The target was a GAF domain-containing protein from Actinomycetota, possibly just one domain of it.

Target sequence: MSTPDADELLRQAVATLAVREDCAWAGIFFVEEDRLVLGPEAGTPDPGRRTTVPVVWRDTRVAELAADGAVDPADLETVAAEIADLCLVGWDTGGESWES

Starting nanobody, numbered sequentially along the chain: EVQLVESGGGLVQPGGSLRLSCTTSTSLIFLYDLGWYRQAPGKQRELVASIDYNGDTEYADSMKGRFTISRDNARNTVFLEMNNLTTEDTAVYYCNAERVIPLEGEYDYWGQGTQVTVSS

Computed backbone of the complex, before any changes:
């Protein structure tokens, strides 16, 4: 893709979450084959306070978005919906193709 | 869906200044190229200024030096500073957001516009 770098936009998304007062850390785990692989992340992890929501594109989970702290899951779901297609651009194999 | 709300329009004397603001409903405004357009009665809508996701700006020739577009990604807001206004600047000004990686079907969002009237 010769347009904006999806990885850079995803890094900005997690960085935006991590500057919230109620968020210590945010990260995106990509679905690669049958496992989750941590990609972009920002902040200082606090796994005991982690909330995770699925990132879904056309009925397929392509990633999981996680945040540590007290972030409202509804806020995470909104972000997950806005970045779902970007997770496809970084996805190498076996996943659903973006079509619309 | 992204909702855009313009503010800051009004009546101003020639030579005056106005600052337009456009607040967006997305928390991820950095996903968007942003712009201001205007439309005077009986004329086609025209680009005033745009600012892409990297912060690079473009201005219509007649606006250069008088208008400044800027974006505040932390506040999900885009601005237009308008200086040295003339009656030729009277128009409805529209905020626009276009997703940098388009999703089919919903790629351009527009506000309902704010009226700028330059009159002595």
């Amino acid at each position: 893709m010769s347009t904006p770098d999806a990885d850079e936009l995803l890094r900005q998304a997690v960085a935006t979450l991590a500057v919230r007062e109620d968020c210590a850390w945010a990260g995106i785990f990509f679905v690669e084959e049958d496992r989750l692989v941590l990609g972009p992340e920002a902040g200082t992890p606090d796994p005991g306070r982690r909330t995770t929501v699925p990132v879904v594109w056309r009925d397929t989970r392509v990633a999981e978005l996680a945040a540590d702290g007290a972030v409202d899951p509804a806020d995470l779901e909104t972000v997950a919906a806005e970045i779902a297609d970007l997770c496809l651009v970084g996805w190498d194999t076996g996943g659903e193709s973006w079509e619309s | 869906e992204v909702q855009l709300v313009e503010s800051g329009g009004g009546l101003v004397q020639p030579g005056g200044s106005l600052r337009l603001s456009c607040t967006t409903s997305t928390s991820l405004i950095f996903l968007y190229d942003l712009g201001w357009y205007r439309q005077a009665p009986g004329k086609q809508r025209e680009l005033v200024a745009s600012i892409d996701y990297n912060g690079d700006t473009e201005y219509a020739d007649s606006m250069k030096g008088r208008f400044t577009i800027s974006r505040d990604n932390a506040r999900n807001t885009v601005f237009l500073e308008m200086n040295n206004l003339t009656t030729e600047d009277t128009a409805v000004y529209y905020c626009n957001a276009e997703r940098v990686i388009p999703l089919e079907g919903e790629y351009d969002y527009w506000g309902q516009g704010t009226q700028v009237t330059v009159s002595s």

All structures and binding effects described here were predicted by computation, and none were measured.

## Mutant 1: Y53I+R99S+E104A

The binder's Y53, in CDR2, rested against target P4. In CDR3, R99 formed a salt bridge with target D85 and a hydrogen bond to the E82 backbone, while E104 had no steady partner.

The predicted effect on affinity was strongly detrimental, and the starting design remained the current lead. No reliable pose emerged. Losing the salt bridge may have contributed, but the replacements could not be judged separately.

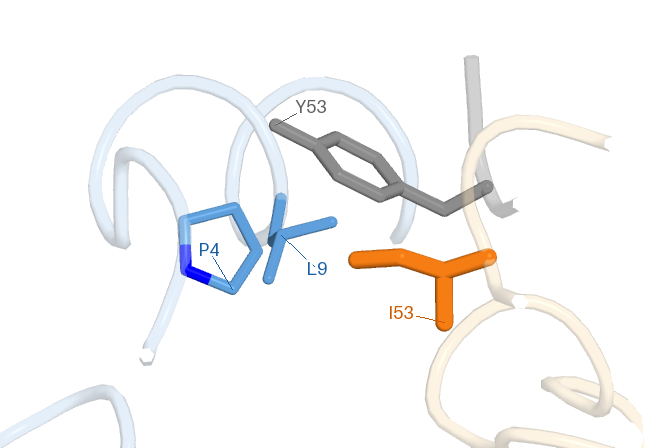
Y53I near target P4 and L9, with the old side chain in gray, the new one in orange and target residues in blue. Each close-up shows one of several predicted models, with close polar atoms joined by dashes; the text counts only contacts that most of the models share.

## Mutant 2: L28H+L31F+L103Y

In CDR1, L28 lay against target T16 and E82, and L31 against target L9. L103, in CDR3, touched target W57 and D85.

After these replacements, the binder was expected to bind much more loosely, and it could not be placed with confidence. Swapping flexible leucines for rigid rings may have spoiled the fit at any of these sites.

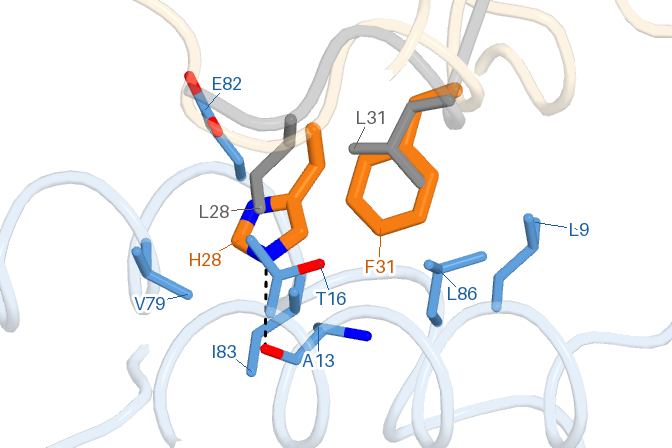
L31F and L28H with target L9, A13, T16, E82 and I83.

## Mutant 3: S27N+Y32E+L103R

The CDR1 residues made only glancing contact, S27 with target T16 and V79, and Y32 with target E82. L103 sat against target W57 and D85.

The predicted consequence was greatly weakened binding, with no trustworthy pose. A glutamate at 32 could be repelled by target E82, though that replacement was not tested alone.

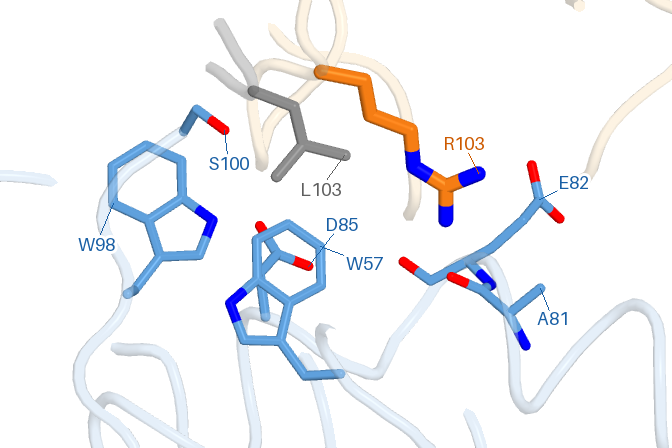
L103R, laid onto the earlier design's pose, near target W57, D85 and W98.

## Mutant 4: Y53H

This replacement put a smaller ring at the CDR2 position that touched target P4.

After Y53H, the computed affinity was about the same, and the lead stayed unchanged. Histidine still met P4, suggesting that it offered enough flat surface for the proline to lie against.

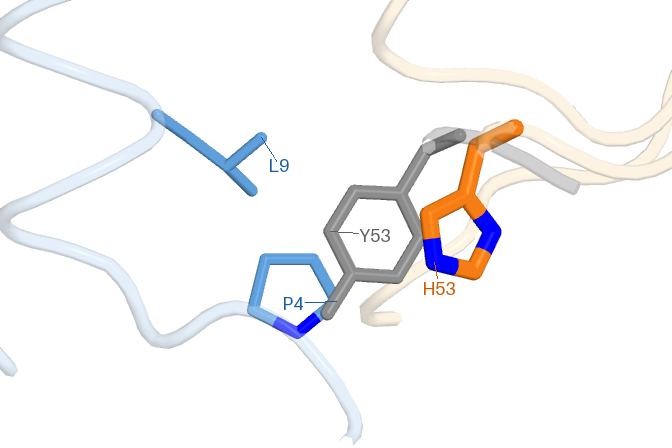
Y53H beside target P4 and L9.

## Mutant 5: F30Y

F30, in CDR1, packed against L9, Q12 and A13 on a target helix. Tyrosine added a hydroxyl to its ring.

Predicted affinity fell far below that of the current lead, and no convincing pose was found. The hydroxyl may have been hard to accommodate with the surrounding binder residues as they were, but there were no contacts to confirm this.

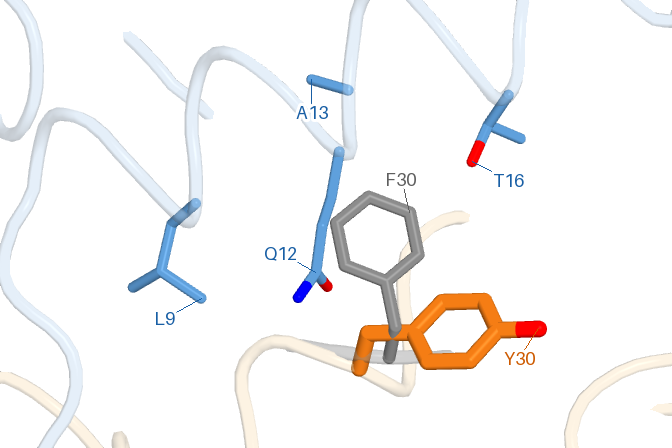
F30Y with target L9, Q12, A13 and T16.

## Mutant 6: R99Q

The binder's R99 paired with target D85 and hydrogen-bonded to the backbone of target E82.

R99Q weakened the modelled affinity. Glutamine kept the hydrogen bond but, being neutral, lost the salt bridge. New contacts from binder I101 to target P4 and from L103 to target L88 did not compensate, so the positive charge probably mattered on this acidic patch.

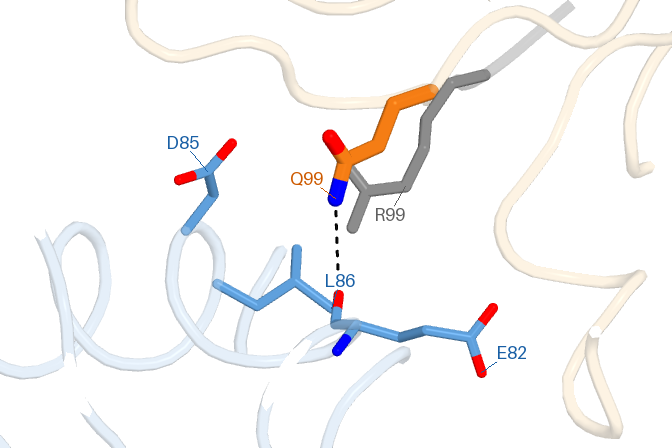
R99Q near target E82, D85 and L86.

## Mutant 7: L28W

Tryptophan took the place of the CDR1 leucine that touched target T16 and E82.

The expected effect on affinity was severely detrimental, and the binder had no dependable pose. The large, rigid indole was probably too much for this spot between helical residues of the target.

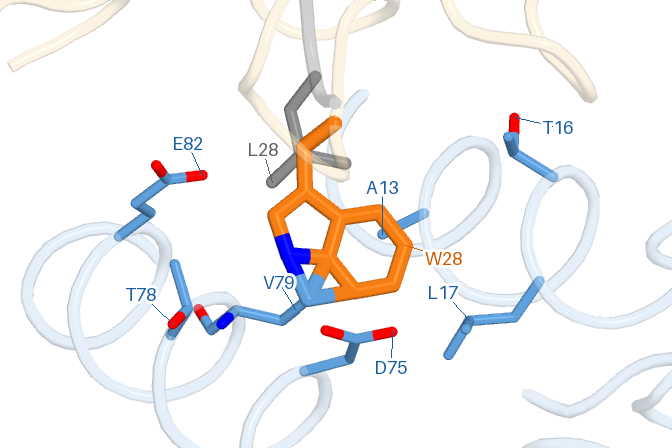
L28W among target A13, T16, L17, V79 and E82.

## Mutant 8: L28I+F30Y+L103K

L28 touched target T16 and E82, F30 covered target L9, Q12 and A13, and L103 met target W57 and D85.

With all three replaced, the binder was predicted to bind about as before, and the lead did not change. I28 kept only E82, Y30 shifted from L9 toward T16, and K103 kept only D85. Binder T26 lost its hydrogen bond to target E82, and binder E106 came close to that like charge.

F30Y had been very costly alone, so its effect depended on context. Perhaps I28 left room for the tyrosine, or lysine near D85 offset the cost.

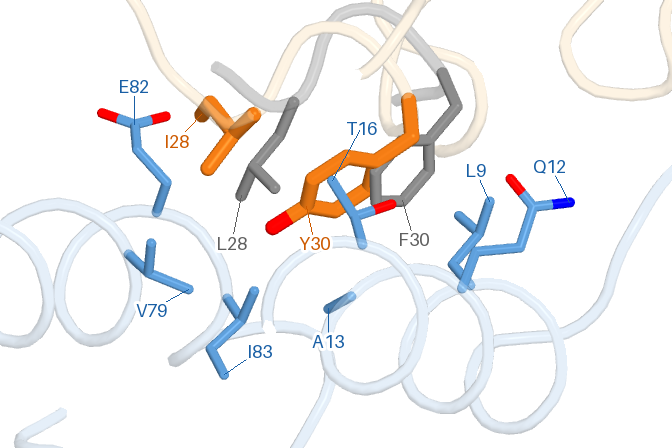
F30Y and L28I with target L9, Q12, A13, T16 and E82.

## Mutant 9: Y53F

This replacement removed the hydroxyl from the binder ring resting on target P4.

The computed consequence was preserved binding, and the lead was kept. F53 held on to P4 and also reached target T3. As with histidine, the ring seemed to matter more than its polar groups.

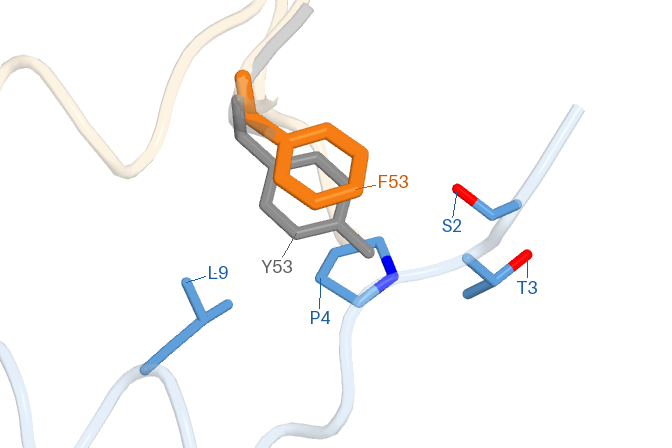
Y53F near target S2, T3, P4 and L9.

## Mutant 10: S27T

S27, in CDR1, only brushed target T16 and V79.

After S27T, the predicted affinity was essentially unchanged, as was the lead. Threonine grazed the same residues, so its extra methyl apparently found little to do at the edge of the interface.

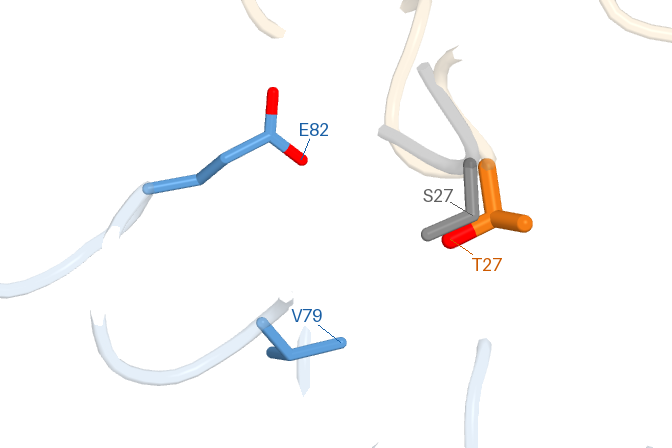
S27T near target V79 and E82.

## Mutant 11: P102G

P102 had no lasting contact with the target, but sat in CDR3 between I101, which touched target A6, L9 and L86, and L103.

Modelled affinity improved, and this mutant became the current lead. G102 itself only skimmed target D85, but its neighbours gained. I101 reached target D5, while L103 added contact with target L88 and a backbone hydrogen bond to D85. Removing proline's ring probably freed the loop to settle closer.

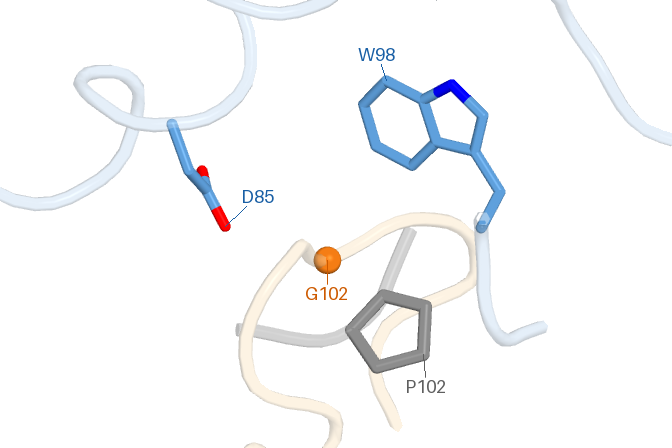
P102G near target D85 and W98, with the old binder laid onto the new pose.

## Mutant 12: Y32E+L103S+Y107N

In the new lead, Y32 hydrogen-bonded to target E82 and CDR3's Y107 to target D85. L103 lay against target W57, D85, L88 and V89, with its backbone also bonded to D85.

These replacements sharply weakened the predicted affinity and left no credible pose. Serine offered little of leucine's nonpolar surface, and glutamate again put a negative charge near E82. Either could have hurt, as could the loss of Y107.

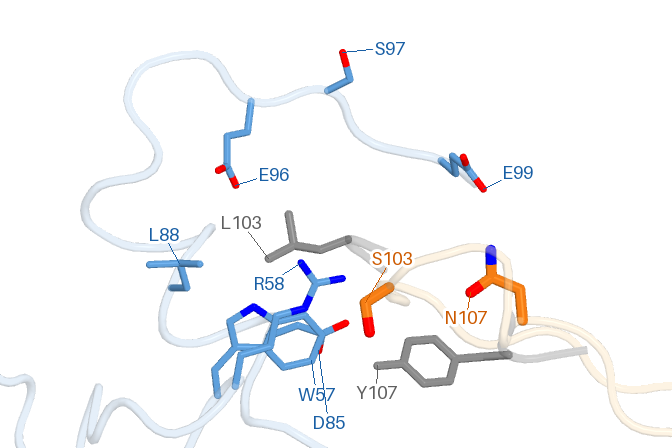
L103S and Y107N, laid onto the earlier design's pose, near target W57, D85 and L88.

## Mutant 13: E104G

By now the binder's E104 packed against target W57 and R58 and formed a salt bridge with R58.

The predicted effect on affinity was strongly beneficial, and E104G joined P102G in the current lead. The salt bridge was gone, but G104 made a backbone-to-backbone hydrogen bond with target S97. L103 gained target T93 and W98, and Y53 bonded to target E8. Glycine likely let CDR3 lie along the target's C-terminal loop, which was worth more than the charge pair.

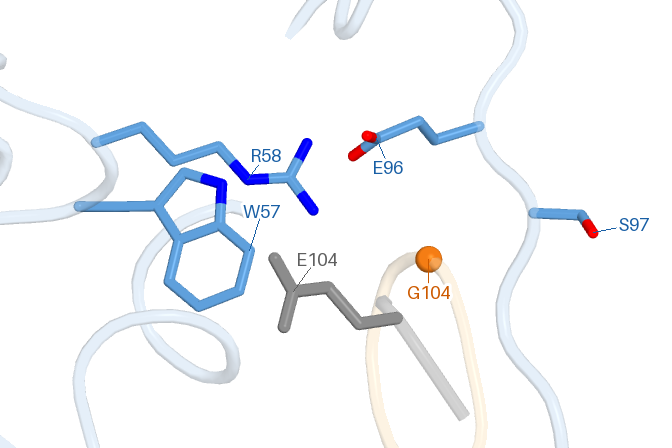
E104G with target W57, R58, E96 and S97.

## Mutant 14: I101L+E106R+Y107P

In CDR3, I101 touched target A6, L9, L86 and S100, and E106 sat near the like-charged target E99. Y107 rested on target W57 and hydrogen-bonded to D85.

After these replacements, the binder was predicted to bind tighter, and all three entered the current lead. L101 traded S100 for target P4 and W98. R106 lay against target E99 and S100 and bonded to the S100 backbone. P107 had no steady contact, and Y53 lost its contacts with target E8, L9 and Q12. Relief of charge repulsion and a better nonpolar fit were both plausible, but neither was isolated.

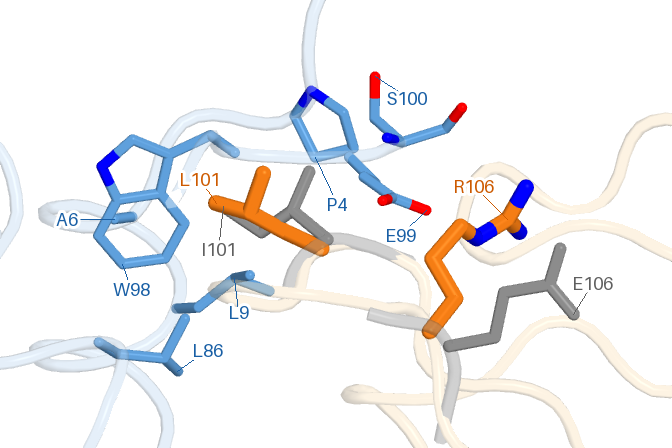
I101L and E106R with target P4, L9, L86, W98, E99 and S100.

## Mutant 15: L31N

In the lead, CDR1's L31 packed against target L9 and E82.

The modelled consequence was much weaker binding. N31 made only faint contact with L9, E82 and L86. Binder F30 lost target L9, and L101 slipped from target P4 to D5. A polar amide was probably a poor filler for this largely hydrophobic site.

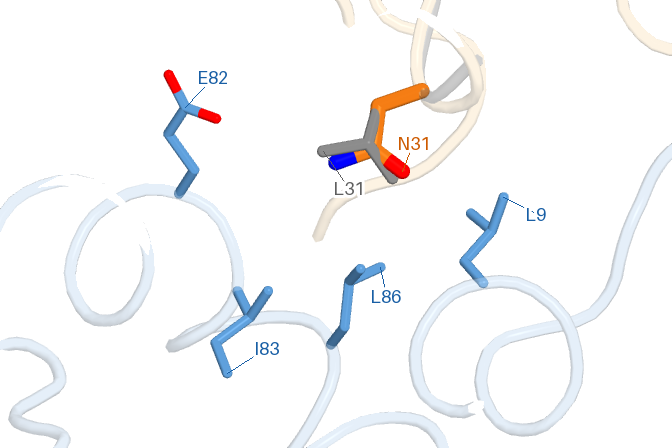
L31N with target L9, E82, I83 and L86.

## Mutant 16: L31F

The same leucine, between target L9 and E82, was replaced with a larger hydrophobic residue.

After L31F, the predicted affinity was far lower. F31 reached target L9, A13, I83 and L86, but F30 lost target A13, and L101 gave up target P4 for D5 and S100. The ring seemed to displace its neighbours. Together with L31N, this suggested that the site needed leucine's size as well as its nonpolar character.

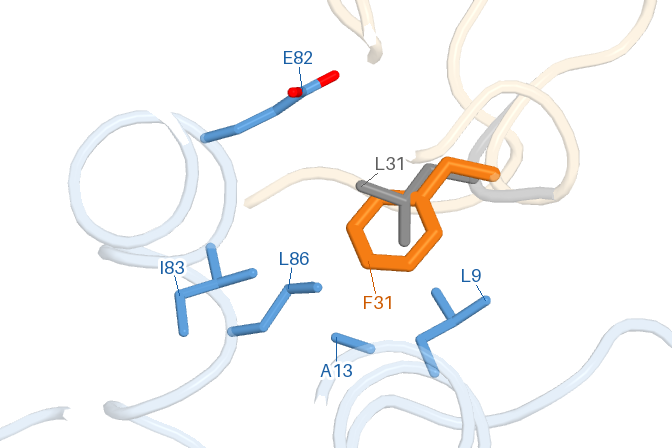
L31F with target L9, A13, E82, I83 and L86.

## Mutant 17: G102R+G104L+R106E

The binder's G102 and G104 made backbone-to-backbone hydrogen bonds with target E99 and S97, respectively. R106 touched target E99 and S100 and bonded to the S100 backbone.

Computed affinity dropped far below the current lead's. Both glycine positions kept their backbone bonds, R102 added a salt bridge with target E99, and L104 touched S97 and E99. However, E106 only grazed target W57, L101 lost target P4, and L103 lost target L88 and its bond to D85. Added bulk may have shifted the loop, or the negative charge at 106 may have been unwelcome near E99.

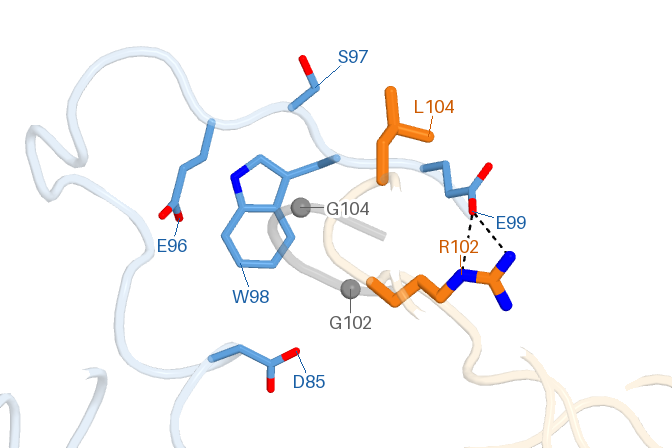
G102R and G104L with target D85, S97, W98 and E99.

## Mutant 18: L28M

In the lead, L28 lay against target A13, T16 and E82.

L28M left the expected affinity about where it was and was not carried forward. Methionine kept A13 and T16 and exchanged E82 for target L17 and V79. Its flexible chain could apparently adapt where tryptophan could not.

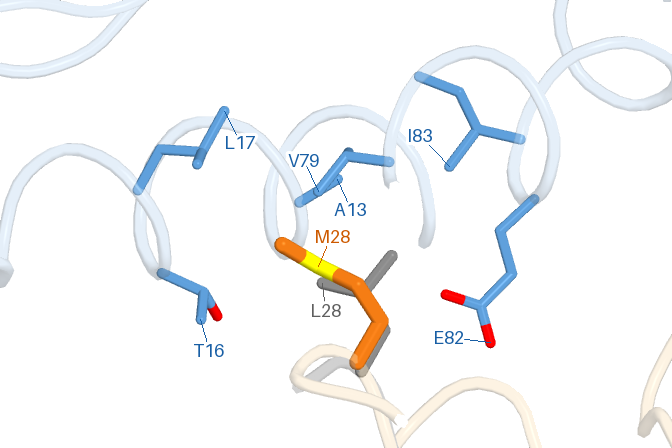
L28M with target A13, T16, L17, V79 and E82.

## What the target wants

The best design was mutant 14, carrying I101L+P102G+E104G+E106R+Y107P, all in CDR3. It was predicted to bind far better than the starting nanobody, with a confidently modelled interface.

Final sequence: EVQLVESGGGLVQPGGSLRLSCTTSTSLIFLYDLGWYRQAPGKQRELVASIDYNGDTEYADSMKGRFTISRDNARNTVFLEMNNLTTEDTAVYYCNAERVLGLGGRPDYWGQGTQVTVSS

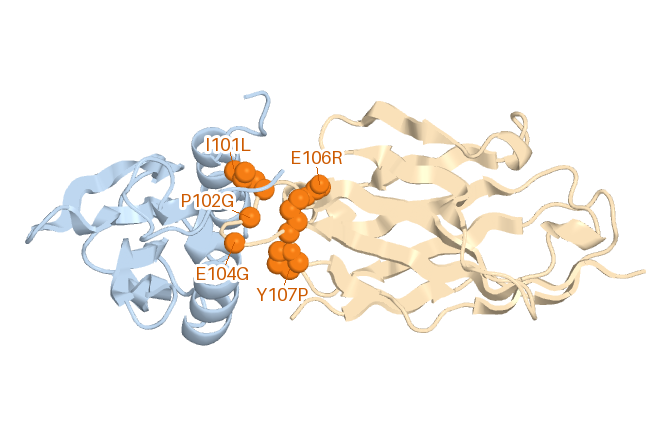
The final complex, with the target in pale blue, the binder in pale orange and side chains that differ from the start as orange spheres.

On the target's helices, the predictions favored well-fitted nonpolar side chains from the binder: leucine or methionine at 28, phenylalanine at 30, leucine at 31, and V100 and L101 around target P4 and L9. Tyrosine, phenylalanine and histidine at 53 all served against P4 in the starting design. The acidic patch of target E82 and D85 favored arginine at binder position 99, with T26 and Y32 hydrogen-bonding to E82.

Along the target's C-terminal loop, the predictions favored glycines at binder positions 102 and 104, pairing backbone to backbone with target E99 and S97. Between them, L103 spread across target W57, L88 and W98. Arginine at 106 suited the region around target E99, though it was only tested alongside other replacements.

The predictions argued against tryptophan at 28, tyrosine at 30 on its own, asparagine or phenylalanine at 31, and losing the charge at 99. With less certainty, they also disfavored acidic residues at 32 and 106 and bulky replacements for the two glycines. An extra contact or salt bridge helped little when neighbouring residues lost their fit.